# Side-chain swaps in a minibinder against KstR2

The target was the HTH-type transcriptional repressor KstR2 from Eubacteriales.

Target sequence: MEPGDMLVESRMERKKRETRQKIIKVAMDLFQKQGFYDTTMEQIAEVADIARKTLYNHFPVKEAIVDEYVRGVSKEFAQEIIDSVKNLPDTKARLLAALDKAYAWVEINPEITGICLGYRFKNMCHGSAYNEGETGTQRIMAEIIRYGQETGEIRRDISIKLLVLQLDILRGTVVMDWLGDKSKYKLRKEIAKIVDLFIYGAVDRQESQAKAGGAITEE

Starting binder sequence: SDEEAAEDDRKWRRIKKWFEDLLRDLKEALEEIVDILENGGGNGPDDDFTPDEKRLLIVQFKAWFKYLRNYFEKYMKKQKRRYEERKRRH

This is the structural model for those sequences.
């Protein structure tokens, strides 16, 4: 591998990406038709017309295919969401709108979401999820929070890394609880409450006090 | 038929083993996360966390594990119920 090939996608890298995309499409179709648990890696390799070794080189387990699919959906939604929220008046409004759109997809894809969350949790320290980079939703949150820090809306004394992680943990807890009993509450409404809670703890105290001072509160 | 019932039994046993392995793997992952946070893995995403932040994260990851375990256990019970209903109709 030559250094110049890192700046421009080589033909080998393109074929590798195209093979991964084919595997994902074949696998997700099989999961829909016959169920995730009844589909084997061998069946996926057969239908995709690739060697089993090639399949395992791309994806060590079925759950990894689901995770990559979800990452792809998340990345597609990320740019659309960023564009749709950039003109909203403040950080809270941007987070509310962004996460509402993201979790609309989760509401109609609960089984896929559950498989993906289980996979990400068990691999959190082993590098698969860690080394595969941020998800599209993590990127959206980081960009919104970073901009809020630049405008003074969001405190700077807590790193973006920790703020995003705390929001990840809060929203993940809600999703996992919802997955356990989907009749318990409306997912998107509970996500909105978590955003409100997060913002209350994340606002810049000087900026928050300035806005409250302008409105004059007797107590 | 008896042959269909026996195949459904084998599929169910394979699915059950998969879920049992998953639950074990989730617990082992939690133990590793806790170890890294308590003992400083050095190369993880948590290198910039204070001791108090690490303690909070441990509590939160333990909660995540409990929610994941509950989800998969409920899902497994649902799949068992469906299998038993299908078996009775044969």
């Amino acid at each position: 591998m030559e250094p110049g090939d890192m700046l421009v996608e080589s033909r080998m890298e393109r074929k590798k990406r195209e093979t991964r995309q084919k595997i994902i499409k074949v696998a997700m179709d099989l999961f829909q038709k016959q169920g995730f648990y009844d589909t084997t890696m061998e069946q996926i390799a057969e239908v995709a017309d690739i060697a089993r070794k090639t399949l395992y080189n791309h994806f060590p387990v079925k759950e990894a295919i689901v995770d990559e699919y979800v990452r792809g959906v998340s990345k597609e939604f990320a740019q659309e969401i960023i564009d749709s929220v950039k003109n909203l008046p403040d950080t809270k409004a941007r987070l509310l709108a962004a996460l509402d759109k993201a979790y609309a997809w989760v509401e109609i894809n609960p089984e896929i979401t559950g498989i993906c969350l289980g996979y990400r949790f068990k691999n959190m320290c082993h590098g698969s999820a860690y080394n595969e980079g941020e998800t599209g939703t993590q990127r959206i949150m980081a960009e919104i929070i970073r901009y809020g820090q630049e405008t003074g809306e969001i405190r700077r004394d807590i790193s973006i890394k920790l703020l995003v992680l705390q929001l990840d943990i809060l929203r993940g807890t809600v999703v996992m609880d919802w997955l356990g009993d989907k009749s318990k509450y409306k997912l998107r409404k509970e996500i909105a409450k978590i955003v409100d809670l997060f913002i209350y703890g994340a606002v810049d105290r000087q900026e928050s006090q300035a806005k409250a001072g302008g409105a004059i509160t007797e107590e | 038929s008896d042959e269909e019932a026996a195949e459904d039994d084998r599929k169910w046993r394979r699915i059950k083993k998969w879920f049992e392995d998953l639950l074990r793997d989730l617990k082992e992952a939690l133990e590793e996360i806790v170890d890294i946070l308590e003992n400083g893995g050095g190369n993880g995403p948590d290198d910039d966390f204070t001791p108090d932040e690490k303690r909070l994260l441990i509590v939160q990851f333990k909660a995540w594990f409990k929610y994941l375990r509950n989800y998969f256990e409920k899902y497994m019970k649902k799949q068992k119920r469906r299998y038993e209903e299908r078996k009775r109709r044969h």

All structures and binding outcomes described here were predicted by computation, and none was measured.

## L26F and F65S

The first variant changed the binder's Leu26, in helix 1, which lay against the target's Gly118, Phe121 and Lys122, and its Phe65, in helix 2, which also met Phe121. Carrying both swaps, the binder was predicted to attach less firmly, and the starting design remained the incumbent. No reliable pose emerged, and the effects of the swaps could not be separated.

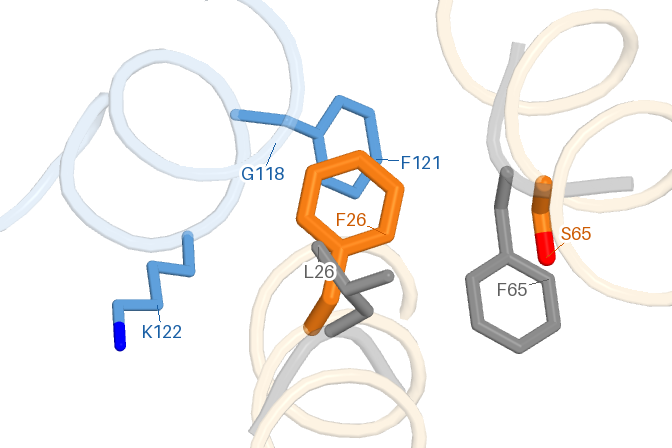
L26F and F65S overlaid on the incumbent's pose, with old side chains in gray, new ones in orange and target Gly118, Phe121 and Lys122 in blue. Only one of the repeated predictions is pictured each time, with dashes for its possible hydrogen bonds; the description keeps to bonds found in a majority of the models.

## F65M

The binder's Phe65, which rested on target Phe121, was next changed to methionine. Predicted affinity declined sharply. The complex could not be modelled with confidence, but a flexible chain may have been a poor substitute for one aromatic ring lying against another.

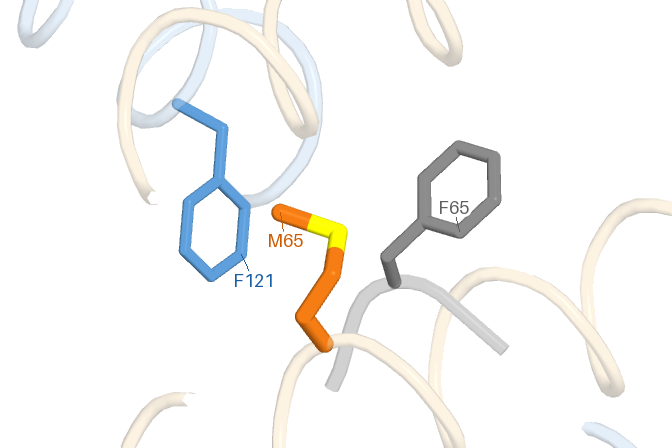
F65M beside target Phe121.

## F19W and L57M

Binder Phe19, in helix 1, grazed the target's Tyr37, while Leu57, in helix 2, sat against its Leu165. All told, the variant with tryptophan and methionine in their places was predicted to bind far more weakly. Without a dependable pose, the loss could not be assigned to either the larger ring or the more flexible chain.

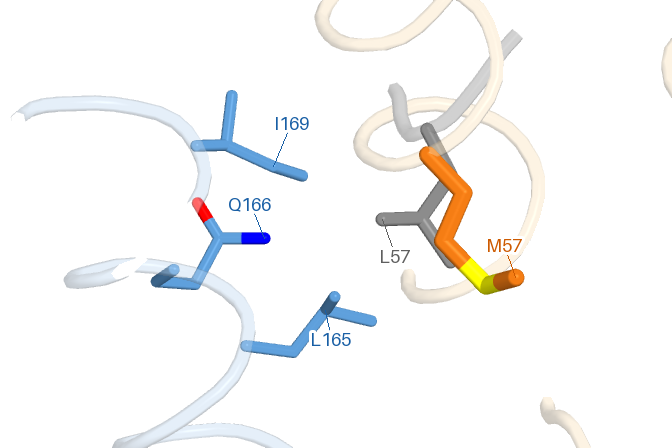
L57M overlaid on the incumbent's pose, near target Leu165, Gln166 and Ile169.

## L56K

Lysine replaced Leu56, a helix 2 residue that only brushed the target's Gln166. Set against the incumbent, the computed affinity came out far behind. No trustworthy pose was obtained, and so slight an original contact did not explain so large a loss.

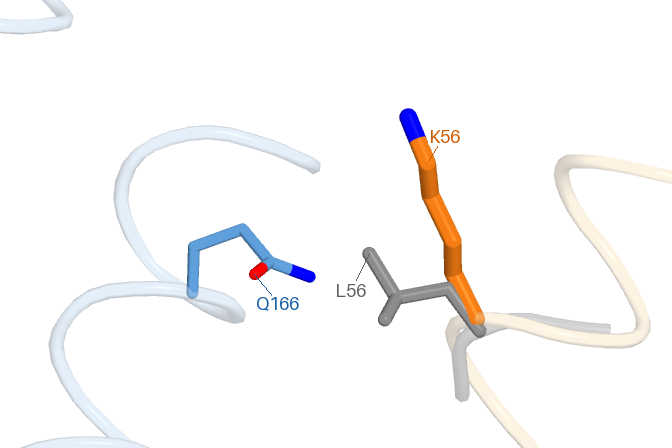
L56K overlaid on the incumbent's pose, near target Gln166.

## P45Q

Pro45, in the loop between the binder's helices, made a backbone hydrogen bond to target Lys161. With glutamine there, the binder was expected to bind more weakly than the incumbent. Its placement was uncertain, though proline's rigidity may have helped to position the backbone for that bond.

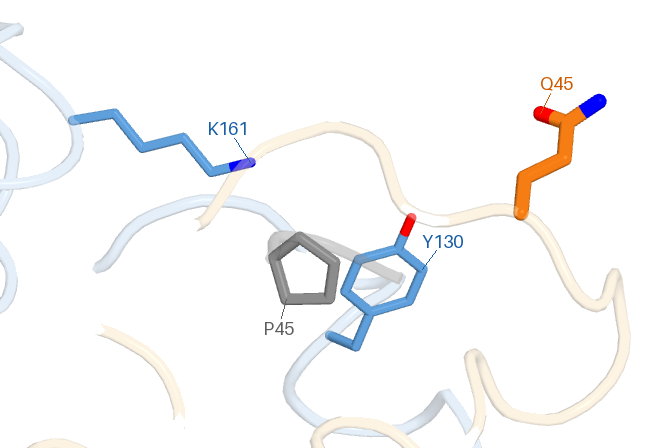
P45Q overlaid on the incumbent's pose, with target Tyr130 and Lys161.

## F72L

Phe72, in the binder's helix 2, lay over target Gly118. With leucine present, the predicted hold on the target loosened greatly, and no clear pose was found. Glycine leaves an open patch on a helix surface, which a broad ring plausibly covered better than the shorter leucine could.

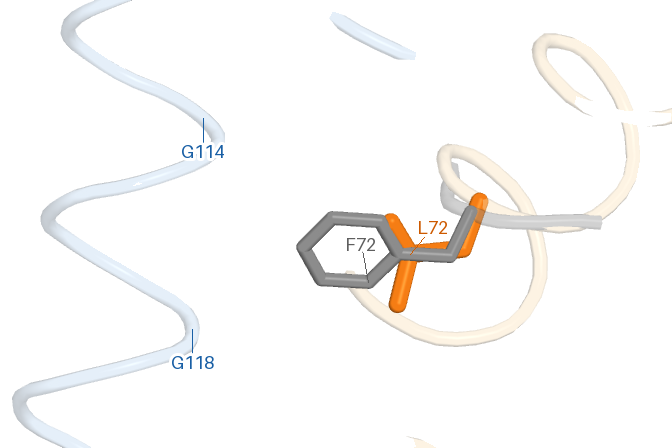
F72L overlaid on the incumbent's pose, with target Gly114 and Gly118.

## A29V and L57F

This variant enlarged binder Ala29, which faced the target's Phe121 and Lys122 from helix 1, and binder Leu57, which met its Leu165. Carrying both swaps, the binder was predicted to attach much less firmly. The new contacts could not be established. Crowding at either site was possible, but neither swap was tried alone.

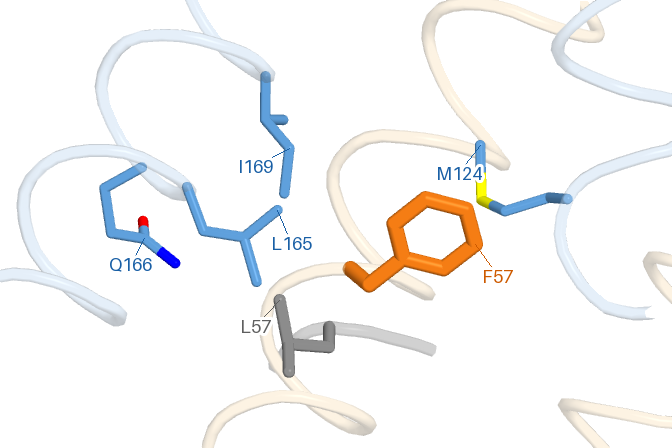
L57F overlaid on the incumbent's pose, among target Met124, Leu165, Gln166 and Ile169.

## D48R

Arginine reversed the charge of Asp48, a binder loop residue in marginal contact with target Lys161. For this variant, the modelled affinity declined. There was no reliable pose to inspect, although placing a positive charge near a lysine may have introduced repulsion.

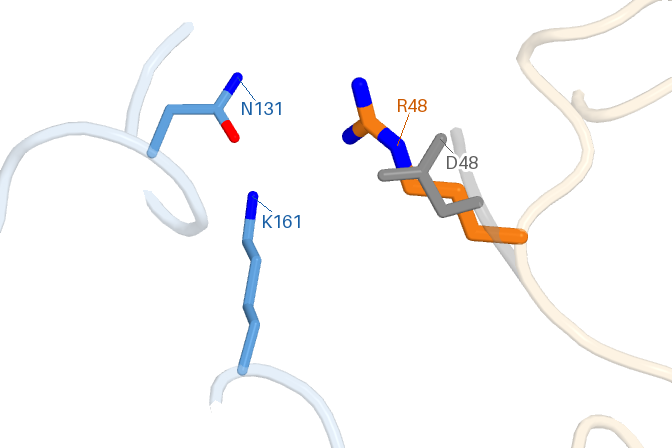
D48R with target Asn131 and Lys161.

## F65W

Tryptophan took the place of binder Phe65, opposite target Phe121. All told, the variant was computed to bind far more weakly, and its pose remained unresolved. Aromatic character alone was apparently insufficient; together with F65M, the result suggested a need for phenylalanine's particular size and shape.

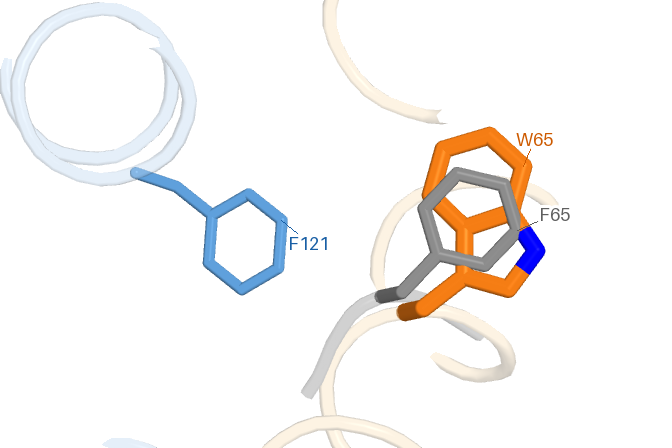
F65W overlaid on the incumbent's pose, beside target Phe121.

## D25N and Y75H

Binder Asp25, in helix 1, formed a salt bridge with the target's Lys122, and Tyr75, in helix 2, leaned on its Tyr37. With asparagine and histidine substituted, predicted affinity came out behind the incumbent's. No dependable pose resulted. A neutral amide cannot keep a salt bridge, but the histidine may also have contributed.

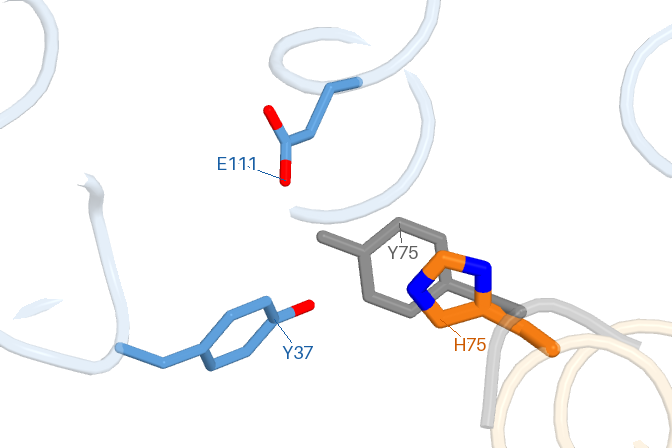
Y75H overlaid on the incumbent's pose, with target Tyr37 and Glu111.

## F65S

Serine again replaced binder Phe65 opposite target Phe121, this time as the only swap. The variant was expected to bind far more weakly than the incumbent. It could not be placed with confidence, and a small polar side chain probably left Phe121 poorly covered. The milder loss in the first variant hinted that L26F had partly made up for the missing ring.

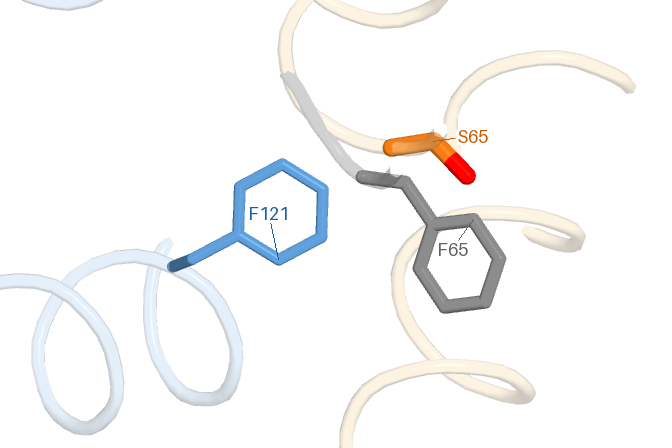
F65S overlaid on the incumbent's pose, beside target Phe121.

## W64L

Trp64, in the binder's helix 2, touched target Phe121, Met124, Asp168, Ile169, Gly172 and Met176, and hydrogen-bonded to Thr173 and the backbone of Ile169. With leucine in its place, the predicted hold tightened greatly, and this variant became the incumbent.

Leu64 retained contact with Phe121, Ile169 and Gly172, without the hydrogen bonds. Target Met176 now met binder Tyr71 instead of Tyr67, and Tyr71 left target Gly114. The indole may have been too bulky for this site, so that a smaller nonpolar group let the helix seat better despite touching less.

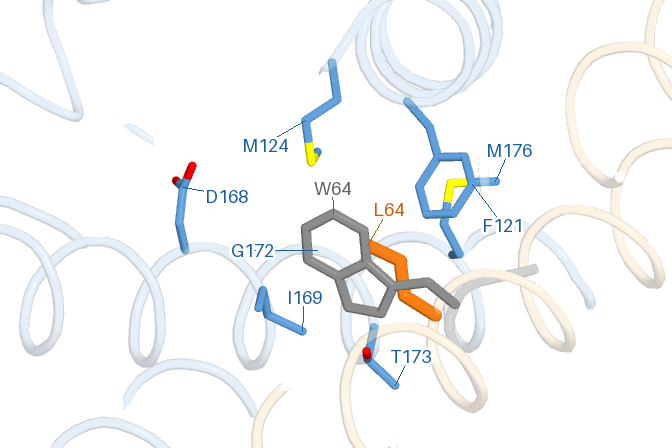
W64L among target Phe121, Met124, Ile169, Gly172, Thr173 and Met176.

## Y71R and Y75F

In the new incumbent's helix 2, Tyr71 rested on target Met176 and Leu179, while Tyr75 met target Tyr37 and hydrogen-bonded to Glu111. Carrying arginine and phenylalanine at these positions, the binder was predicted to attach far less firmly. No reliable pose emerged. A charge on a nonpolar patch and the loss of a bonding hydroxyl were both possible causes.

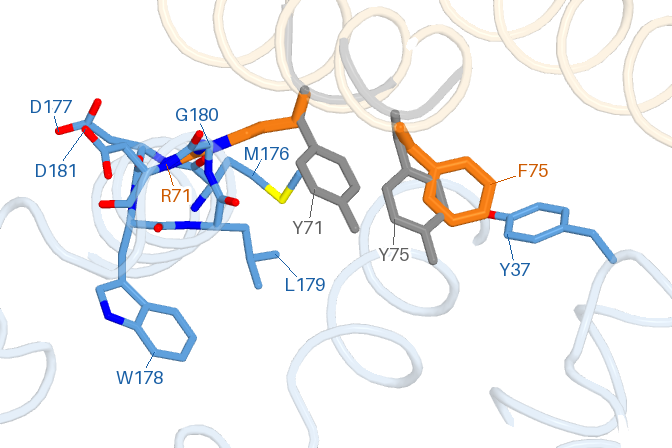
Y71R and Y75F overlaid on the incumbent's pose, with target residues including Tyr37, Met176 and Leu179.

## D46F and Y67S

Binder Asp46, in the loop, had no steady partner, whereas Tyr67, in helix 2, lay against target Thr173 and Asp177. For the variant with phenylalanine and serine there, predicted affinity improved, and both swaps were carried forward with W64L.

Phe46 reached target Leu165, and binder Pro45 regained its backbone hydrogen bond to target Lys161. Ser67 still touched Thr173 and now hydrogen-bonded to Asp177. A nonpolar anchor for the loop and a compact donor beside a carboxylate could each have helped, and this comparison did not distinguish them.

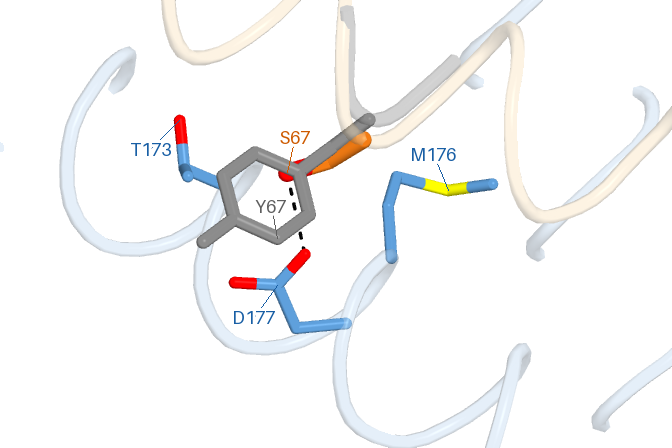
Y67S with target Thr173, Met176 and Asp177.

## S67A

Alanine removed the hydroxyl from binder Ser67, the residue that touched target Thr173 and bonded to Asp177. All told, the variant was predicted to bind about as well as the incumbent, which kept its serine. Ala67 still met Thr173 but made no hydrogen bond, suggesting that the bond to Asp177 contributed little.

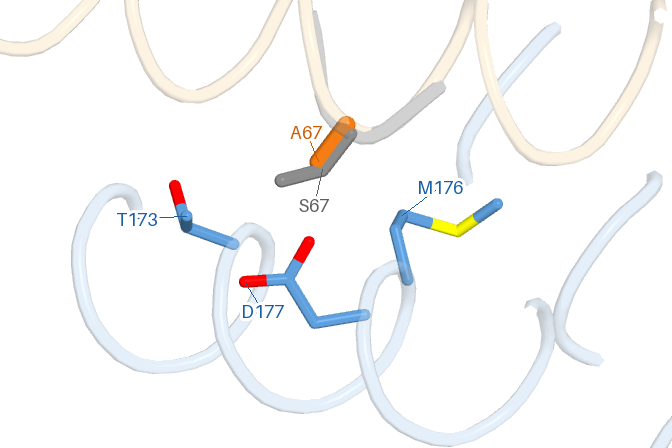
S67A with target Thr173, Met176 and Asp177.

## Y75Q

Glutamine replaced binder Tyr75, which lay on target Tyr37 and hydrogen-bonded to Glu111. Set against the incumbent, the computed affinity came out ahead, and the swap was retained.

Gln75 only skimmed Tyr37, but binder Gln79 now settled against that ring. Binder Leu26 also gained contact with target Lys122, as did binder Lys74 with target Gly180. The benefit therefore seemed indirect: a slimmer side chain may have allowed other parts of the binder to fit more closely.

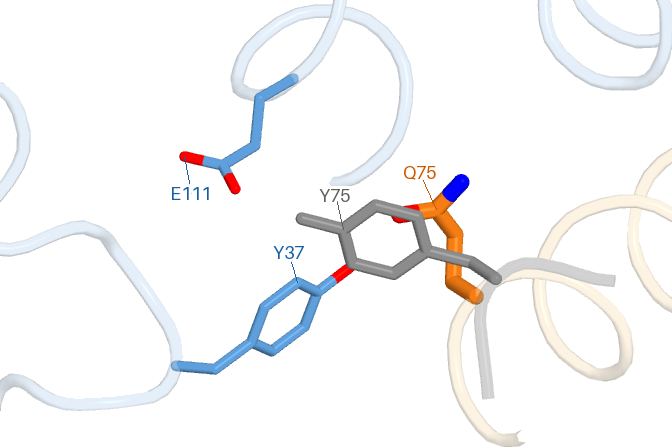
Y75Q with target Tyr37 and Glu111.

## L68H and Y83F

In the binder's helix 2, Leu68 nestled against target Leu117, Phe121 and Met176, and Tyr83 hydrogen-bonded to target Asp38. The variant with histidine and phenylalanine there was expected to bind about as tightly as the incumbent, and neither swap was kept.

His68 still touched Phe121 and Met176 and hydrogen-bonded to the Leu117 backbone, while Phe83 scarcely reached Asp38. Elsewhere, binder Arg14 bonded to the backbone of target Tyr37, Ser67 met target Thr173, and Phe72 exchanged target Ile115 for Met176. Gains and losses may have cancelled, or each may have been small.

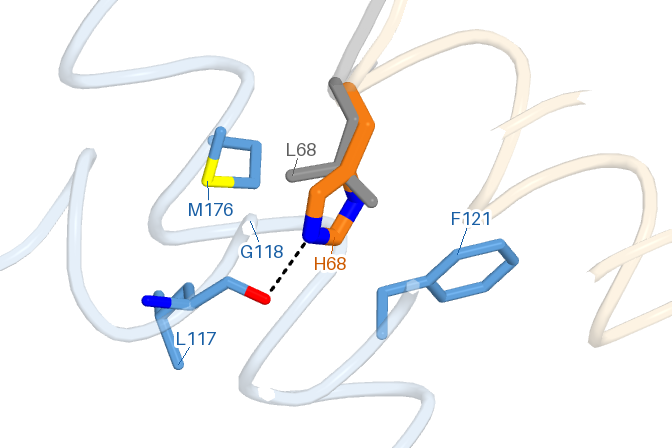
L68H among target Leu117, Gly118, Phe121 and Met176.

## I36M

Ile36, in the binder's helix 1, touched target Cys125. With methionine present, the predicted hold stayed about the same, and the incumbent was retained. Met36 made the same contact, so this target loop residue appeared to accept either nonpolar shape.

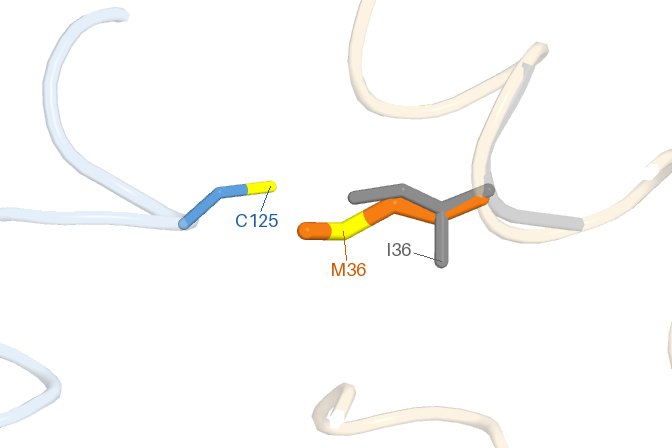
I36M beside target Cys125.

## The resulting design and the preferences of KstR2

The best design carried D46F, W64L, Y67S and Y75Q. Its interface was modelled with confidence, and it was predicted to bind far more strongly than the starting design.

Final binder sequence: SDEEAAEDDRKWRRIKKWFEDLLRDLKEALEEIVDILENGGGNGPFDDFTPDEKRLLIVQFKALFKSLRNYFEKQMKKQKRRYEERKRRH

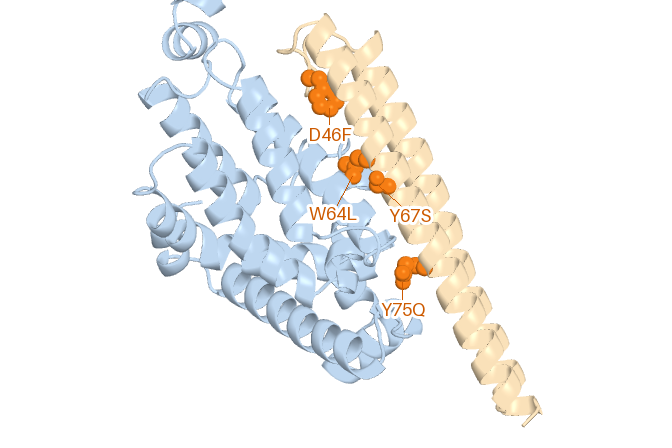
The final complex, with the target in pale blue, the binder in pale orange and the side chains changed by D46F, W64L, Y67S and Y75Q as orange spheres.

The predictions favored a closely fitted nonpolar surface around target Phe121, supplied by binder Leu26, Ala29, Leu30, Ile33, Leu64, Phe65 and Leu68. Single swaps gave the clearest preferences: leucine over tryptophan at position 64, phenylalanine over methionine, tryptophan or serine at 65, and phenylalanine over leucine at 72, opposite target Gly118.

Around this core, the predictions favored proline at binder position 45, leucine at 56 and glutamine over tyrosine at 75. Phenylalanine at 46 and a small residue at 67 were favored as a pair, with serine and alanine about equivalent. Position 36 accepted either isoleucine or methionine.

The predictions argued against positive charge at binder positions 48 and 56. On the weaker evidence of paired swaps, they also favored leaving Phe19, Asp25, Ala29, Leu57 and Tyr71 unchanged. Bulk was best avoided at positions 64 and 75, where predicted binding improved when a large, hydrogen-bonded ring gave way to a smaller side chain.